# An antibody Fv against the acyl carrier protein of Nitrosomonas marina

The surface this Fv covers on the acyl carrier protein of Nitrosomonas marina runs across neighbouring helices and an adjoining loop, mixing exposed hydrophobic side chains with charged ones, many of them acidic. Nothing here has been tested at the bench: structures and binding effects alike are computed.

Target sequence: MSANKVVKGILSEKLGVDRRSIRMESRIGDDLGADSLKYLEIIIALESGLDIRIEDADAEKVVTVRDLLDVVRNEVDLKRQAKAA

Starting Fv: VH: QVQLVQSGAEVKKPGSSVKVSCKASGGTFSDYRIGWVRQAPGQGLEWVGSVNPLFGVPNYARKFQGRVTITADKSSNIAYMELTSLRFEDTAVYYCARQVFGISLSDPSHKYIYVDVWGQGTTVTVSS VL: QSALTQPPSASGSPGQSVTISCTGTYNDGRKLNFVSWYQQHAGKVPKLMIFEDSKRPSGVPDRFSGSKSGNTASLTVSGLQAEDEADYYCSSRAGGPTDVVFGGGTKLTVL

A model of the two together, with the target as the first chain:
Amino acid sequence: MSANKVVKGILSEKLGVDRRSIRMESRIGDDLGADSLKYLEIIIALESGLDIRIEDADAEKVVTVRDLLDVVRNEVDLKRQAKAA
Amino acid sequence: QVQLVQSGAEVKKPGSSVKVSCKASGGTFSDYRIGWVRQAPGQGLEWVGSVNPLFGVPNYARKFQGRVTITADKSSNIAYMELTSLRFEDTAVYYCARQVFGISLSDPSHKYIYVDVWGQGTTVTVSS
Amino acid sequence: QSALTQPPSASGSPGQSVTISCTGTYNDGRKLNFVSWYQQHAGKVPKLMIFEDSKRPSGVPDRFSGSKSGNTASLTVSGLQAEDEADYYCSSRAGGPTDVVFGGGTKLTVL
């Protein structure tokens, strides 16, 4: 399952928004309605779901869905590279 | 109120494989992983690994890498642990457990992991 | 990659208090993460008693309490009763993102 589908699925579930309305430019707070606690729940769901670690510094820089997807993809790629070594 | 029900006891020969199932009833959510913990006779609890039942992404403790496969079937709400190349020291009770990821806003680390619901255990005996 | 060290045994008389320790063994000065505690009666499945260092799940009596100071977590059982005789395990997240580690366990005997 692609990182894009996982991220959108978790955002839809946690925020109660239609998956089809989530755009790459959507702002997770302002457009999709995440408060600080809900955002942490989204981060934890991604870490748990994908068996990755998202550093607080990286999570704090996220504004849009695209930003979140980029962080997730980077961590998944690093995990894949480590496994292939 | 989630319940985890495991498959029955197994008796296996050295060098063979065992596959234990764990069915979740009463709920399942993307926030939880299904973990596996084993306990050899008279010994403590030992983490084996886990899987996310929604996405099927596993993680294995280093000791078991190469011999264990942990999978999940989302449609049936069943997780599986398969252990290969069985040895006498693999004789143990194998538990599945629901892994919970929590948030604490009162502490700077604010993310933690525990298990809250345990299956009844499956005894695997490896004997010749 | 942490190890959790518990004393192998503890004991107390009915009505007294017993404290079981759980110490993280790191060489690099890292703090012990949030700790959970599990009770296991002989031949039974483990049961969660404490999570997030000090919180009790519903149904766990308040005579079970948890705390953490520095690199050591503690489970205190006050008003000790015969049914408290069991093995007790601490647990915390390990080095990997979803990894868990358990302490070696403490056998609590009620005298």

Numbering runs sequentially along each chain. Antibody residues are marked VH or VL, and unmarked ones belong to the target. Each round mutates the best design so far, called the reference.

## Round 1

In VH, R to K at position 33 comes with F to Y at position 55, and the predicted effect is strongly negative. In the reference, VH R33 hydrogen-bonds to the S48 backbone, while VH F55 lies against M1, V6, I10 and G49. The mutant cannot be placed reliably. Lysine may lack the reach, or tyrosine may bury a hydroxyl among hydrophobic neighbours.

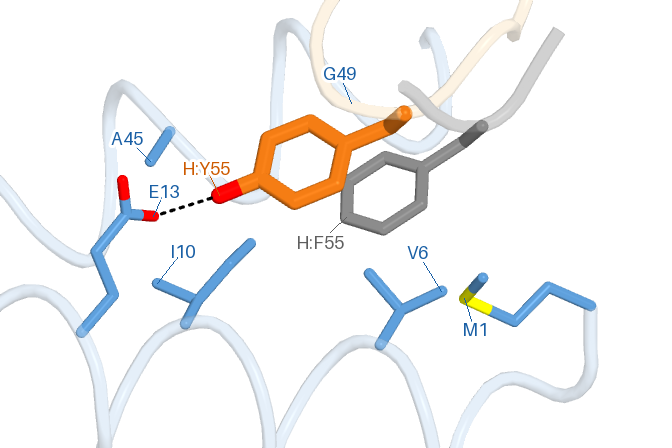
VH F to Y at position 55 near M1, V6, I10 and G49, with the old side chain gray, the new one orange and target residues blue. These views use one predicted model apiece and draw its polar contacts as dashes; the text goes by what most predictions agree on, which may be fewer bonds.

## Round 2

H to F at VH position 110, together with G to S at VL position 96, is expected to reduce affinity. VH H110 rests on L40, whereas phenylalanine only grazes L40 and D56, and VH F101 loses I44. VL S96 gains a hydrogen bond to D51 where glycine merely brushed R53, but this apparently cannot repay the looser packing.

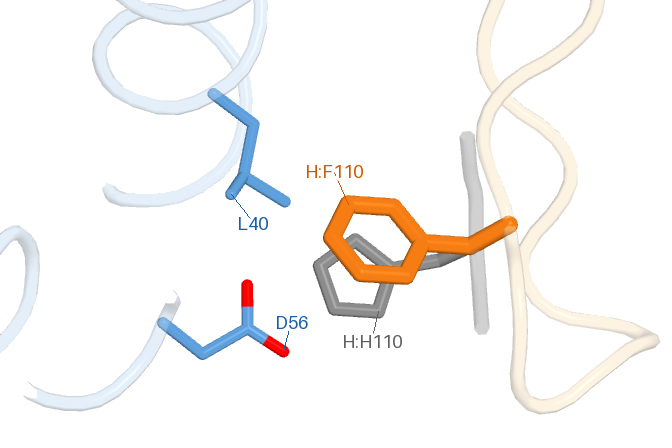
VH H to F at position 110, with L40 and D56.

## Round 3

With K to Q at VH position 111 and G to R at VL position 95, the predicted effect is severely negative. VH K111 lies on I44, forms salt bridges with E47 and D56, and hydrogen-bonds to the I54 backbone; the VL G95 backbone bonds to R53. No dependable complex emerges. Glutamine cannot form salt bridges, and the new arginine may repel R53.

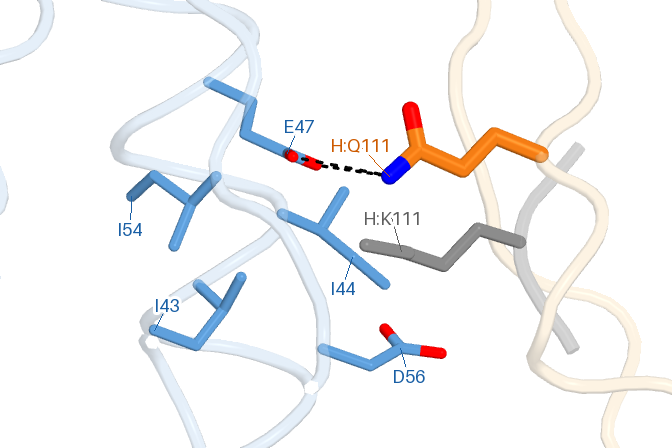
VH K to Q at position 111, with E47, I54 and D56.

## Round 4

Three mutations, P to Q at VH position 58, K to W at VH position 111 and G to Y at VL position 95, are expected to reduce affinity sharply. VH P58 only skims D51 and K79. The other two replace the E47 and D56 charge partner and the small residue beside R53 with bulky rings, which plausibly explains why the binding mode becomes uncertain.

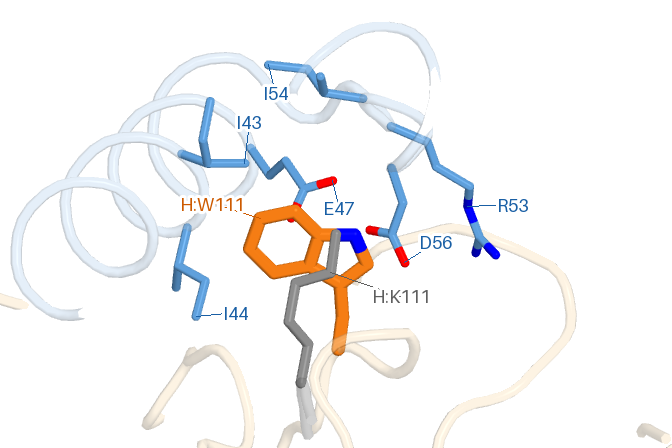
VH K to W at position 111, overlaid on the reference pose near E47, R53 and D56.

## Round 5

The predicted effect of D to N at VH position 31, F to I at VH position 101 and A to I at VL position 94 is strongly negative. Asparagine forfeits the VH D31 salt bridge to K14, and isoleucine may cover I44 and S48 less well than the VH F101 ring. VL A94 has little contact with R53. Without a trustworthy mutant complex, the causes stay unresolved.

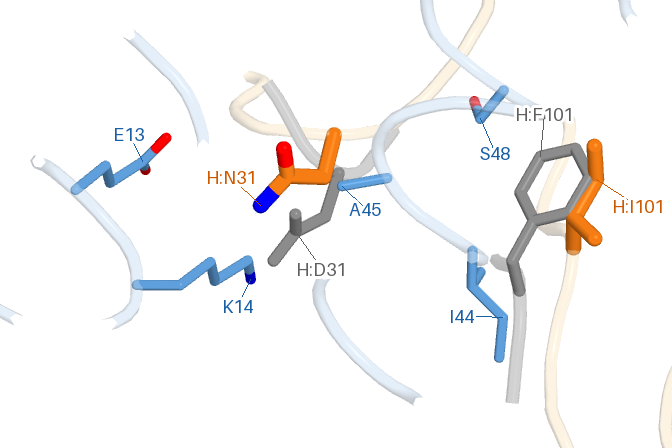
VH F to I at position 101 and D to N at position 31, with K14, I44 and S48.

## Round 6

Here V to I at VH position 57 joins R to Y at VL position 93 and T to I at VL position 98. Together they are expected to reduce affinity greatly. VH V57 sits on L50, VL R93 lies near the like-charged R53, and VL T98 hydrogen-bonds to D51. The mutant's placement is unreliable; losing the threonine hydroxyl or crowding L50 could outweigh any relief of repulsion.

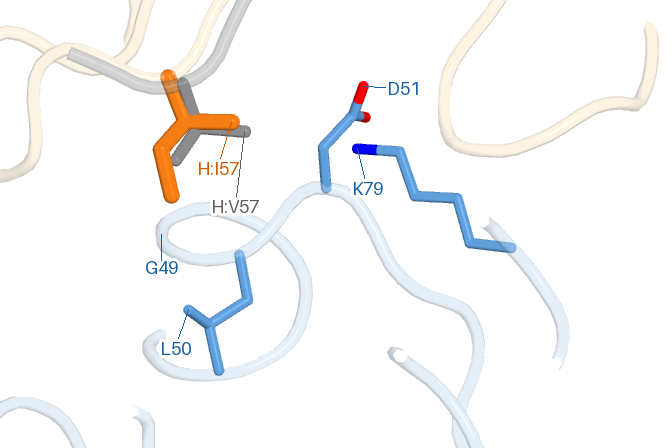
VH V to I at position 57, with G49, L50 and D51.

## Round 7

For F to W at position 55 and I to D at position 103, both in VH, the predicted effect is heavily negative. No convincing arrangement is found. Tryptophan may be too large for the patch around V6 and I10. VH I103 contacts L40, E41 and I44, so aspartate would put a negative charge against hydrophobic side chains and another carboxylate.

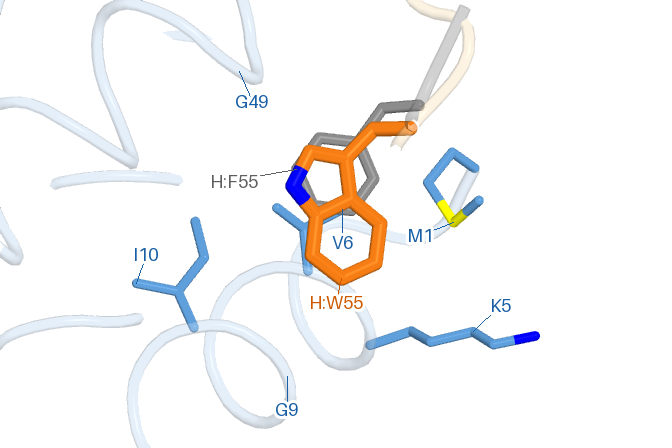
VH F to W at position 55, with M1, V6, I10 and G49.

## Round 8

In VH, N to F at position 52 with K to R at position 111 is expected to enhance affinity, and this design becomes the reference. VH F52 lies on G49, as asparagine did, perhaps covering the exposed backbone more fully. VH R111 keeps the E47 and D56 salt bridges and the I54 bond, and now rests against E47 and R53 instead of I44, despite sharing a charge with R53.

Nearby, the R53 hydrogen bond passes from the backbone of VL G95 to that of VH S109, and VL T98 reaches S48, while VH F101 loses I44 and VH I103 loses L40. Either mutation could supply the gain.

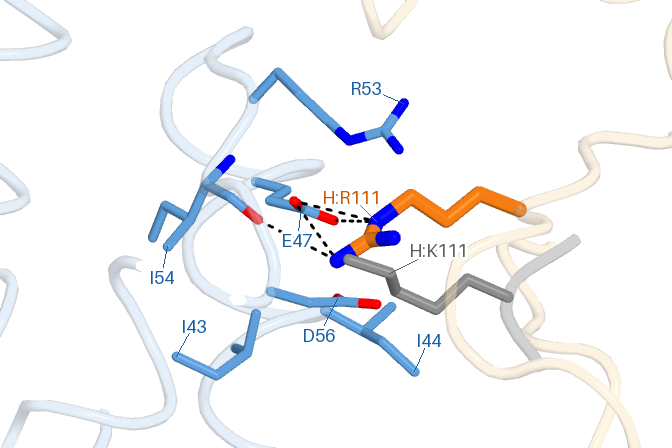
VH K to R at position 111, with E47, R53, I54 and D56.

## Round 9

S to K at VH position 30 plus F to V at VH position 101 has a strongly negative predicted effect. Serine and lysine alike hardly reach E13, and valine still meets S48, although VH R33 stops packing there. These contacts explain little of so large a drop.

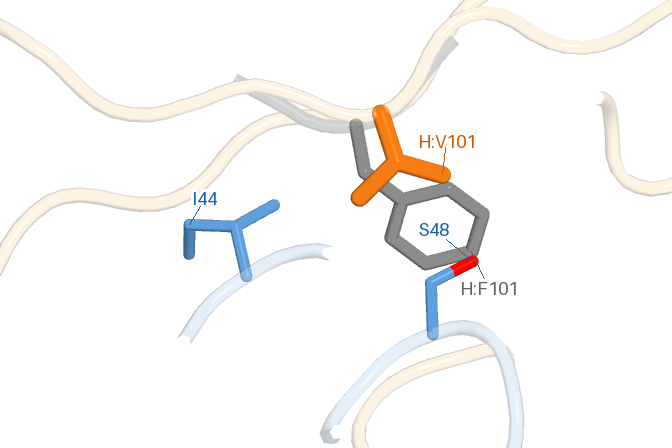
VH F to V at position 101, with I44 and S48.

## Round 10

Combining N to D at VH position 59 with R to L at VH position 111 is expected to reduce affinity drastically. VH N59 lies against D51, so aspartate would bring like charges together, while leucine abandons the salt bridges to E47 and D56. Either could account for the lack of a credible complex.

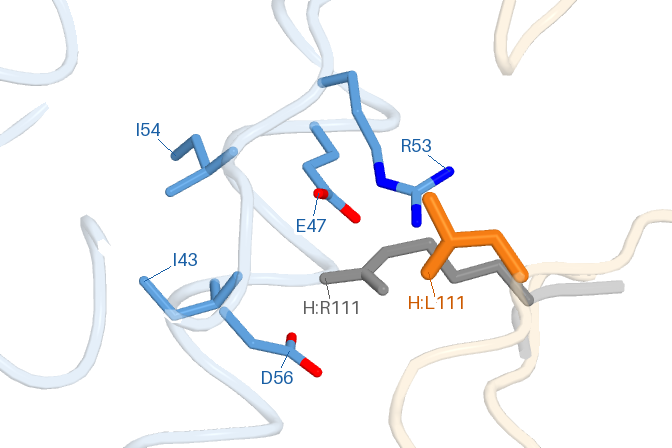
VH R to L at position 111, overlaid on the reference pose near E47, R53 and D56.

## Round 11

With T to S at VH position 28, S to I at VH position 109 and V to L at VL position 100, the predicted effect is positive, and all three pass into the reference. VH position 28 and VL position 100 make no lasting target contact before or after. VH I109 drops serine's backbone bond to R53 and just brushes L40.

VH F101 regains I44 and VH I103 regains L40, though VH R33 loses packing on S48 and VL P97 on R53. The benefit may be indirect, through a better-seated CDR-H3.

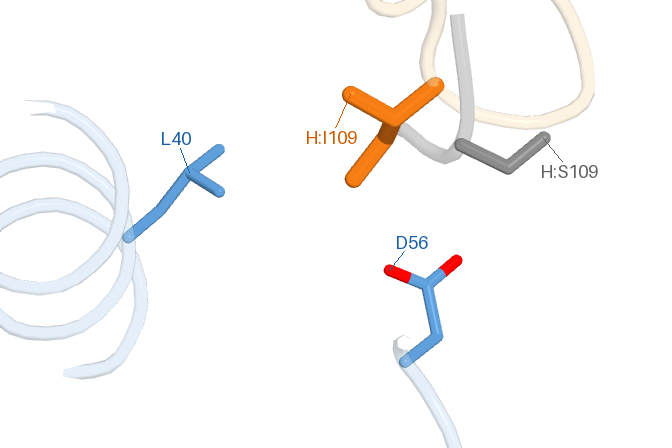
VH S to I at position 109, with L40 and D56.

## Round 12

Two VH mutations, F to D at position 52 and F to N at position 101, are expected to reduce affinity steeply. VH D52 still meets G49. VH N101 hydrogen-bonds to S48 but gives up the ring's contacts with I44 and E47. VH D31 recovers its K14 salt bridge and VH R111 settles on E47, yet these gains seem a poor substitute for aromatic packing.

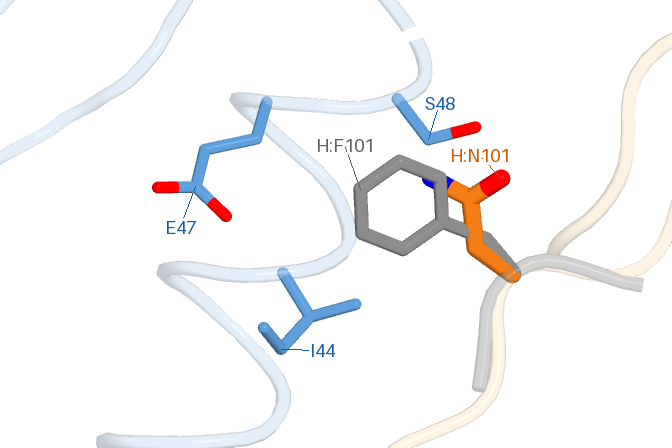
VH F to N at position 101, with I44, E47 and S48.

## Round 13

The predicted effect is sharply negative for R to I at VH position 33 with L to I at VH position 54. VH R33 hydrogen-bonds to the backbone of S48 and G49, near the end of a helix, which an isoleucine side chain cannot do. VH L54 only grazes M1 and E13, making the arginine the likelier loss, though the mutant's position is too uncertain to tell.

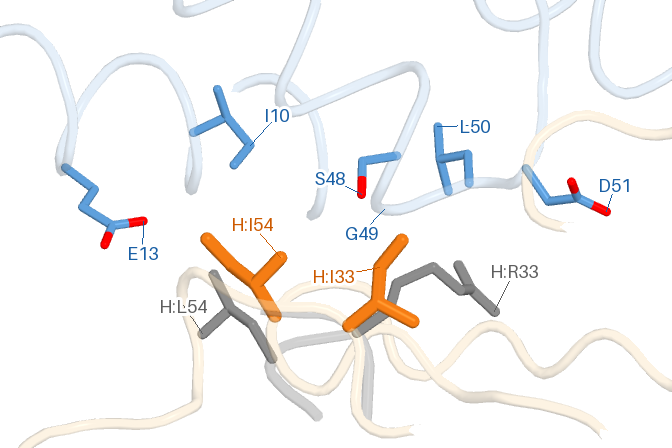
VH R to I at position 33 and L to I at position 54, overlaid on the reference pose near E13, S48 and G49.

## Round 14

L to E at VH position 54, paired with I to F at VH position 103, is expected to enhance affinity, and both are carried forward. VH E54 stays peripheral, brushing only M1. VH F103 extends isoleucine's contact with L40 and I44 to L37 and E41, and this broader cover of the helix is the likelier source of the gain. The VH I109 backbone picks up a bond to R53, while VH R33 loses its G49 bond and VH R111 its D56 salt bridge.

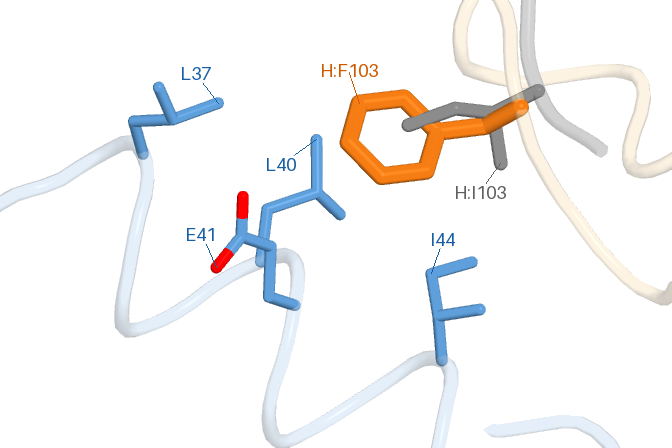
VH I to F at position 103, with L37, L40, E41 and I44.

## Round 15

In VH, F to W at position 103 and R to I at position 111 give a strongly negative predicted effect. The complex is no longer well defined. Tryptophan may overfill the space along L37, L40, E41 and I44, and isoleucine removes the salt bridge to E47.

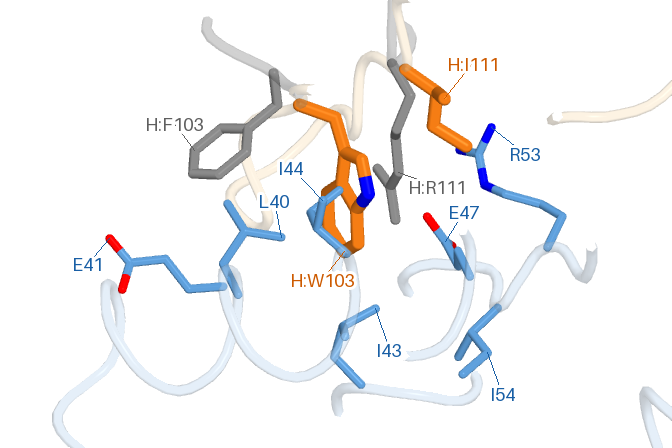
VH F to W at position 103 and R to I at position 111, overlaid on the reference pose near L40, I44 and E47.

## Round 16

F to Q at VH position 52, with F to W at VH position 103, is expected to reduce affinity greatly. Again no reliable complex results, even with VH R111 intact. That adds to the suspicion that tryptophan fits poorly over L40 and I44, but removing the ring from G49 could also be responsible.

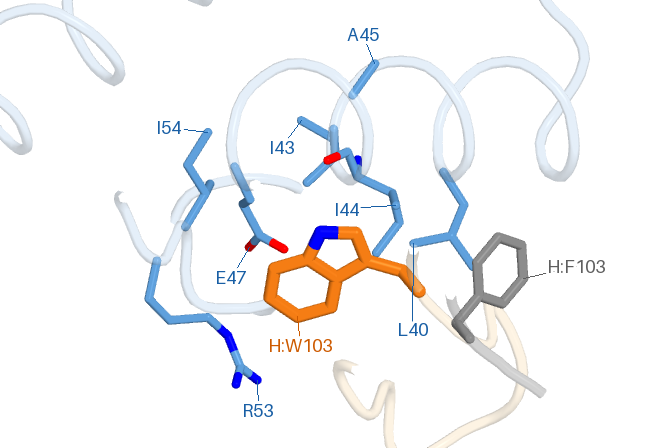
VH F to W at position 103, overlaid on the reference pose near L40, I43 and I44.

## What the target favors

The best design is the one from round 14, which has a confidently modelled interface and is predicted to bind far better than the start.

Its sequence: VH: QVQLVQSGAEVKKPGSSVKVSCKASGGSFSDYRIGWVRQAPGQGLEWVGSVFPEFGVPNYARKFQGRVTITADKSSNIAYMELTSLRFEDTAVYYCARQVFGFSLSDPIHRYIYVDVWGQGTTVTVSS VL: QSALTQPPSASGSPGQSVTISCTGTYNDGRKLNFVSWYQQHAGKVPKLMIFEDSKRPSGVPDRFSGSKSGNTASLTVSGLQAEDEADYYCSSRAGGPTDLVFGGGTKLTVL

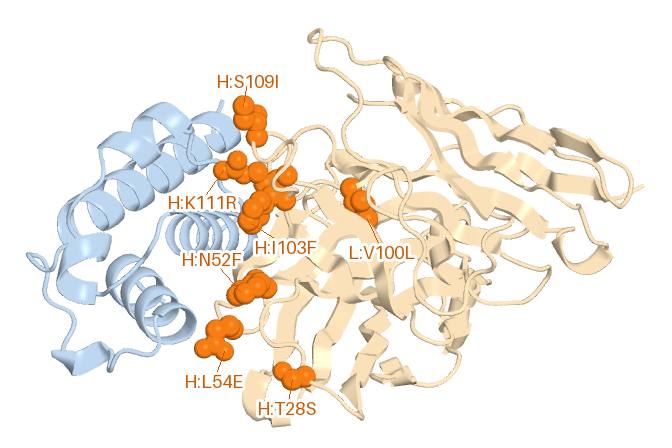
The whole final complex, with the target pale blue, the Fv pale orange and side chains that differ from the start as orange spheres.

Because mutations always come in groups, single-position preferences are inferences. The predictions favor phenylalanine at VH positions 101 and 103 over the helix running through L37, L40, I44 and S48, at VH position 52 over G49, and at VH position 55 against M1, V6 and I10. VH V57 adds hydrophobic cover on L50.

Around this core, they favor arginine at VH position 33 for the S48 backbone, and a long positive side chain, arginine in the best design, at VH position 111 for E47. The loop from D51 to R53 is held by uncharged partners: VH N59, VL P97, the hydrogen-bonding VL T98 and the VH I109 backbone.

The predictions argue against tryptophan at VH positions 55 and 103, smaller residues at VH position 101, neutral ones at VH position 111, bulk at VL position 95, and new carboxylates facing the hydrophobic helix or D51.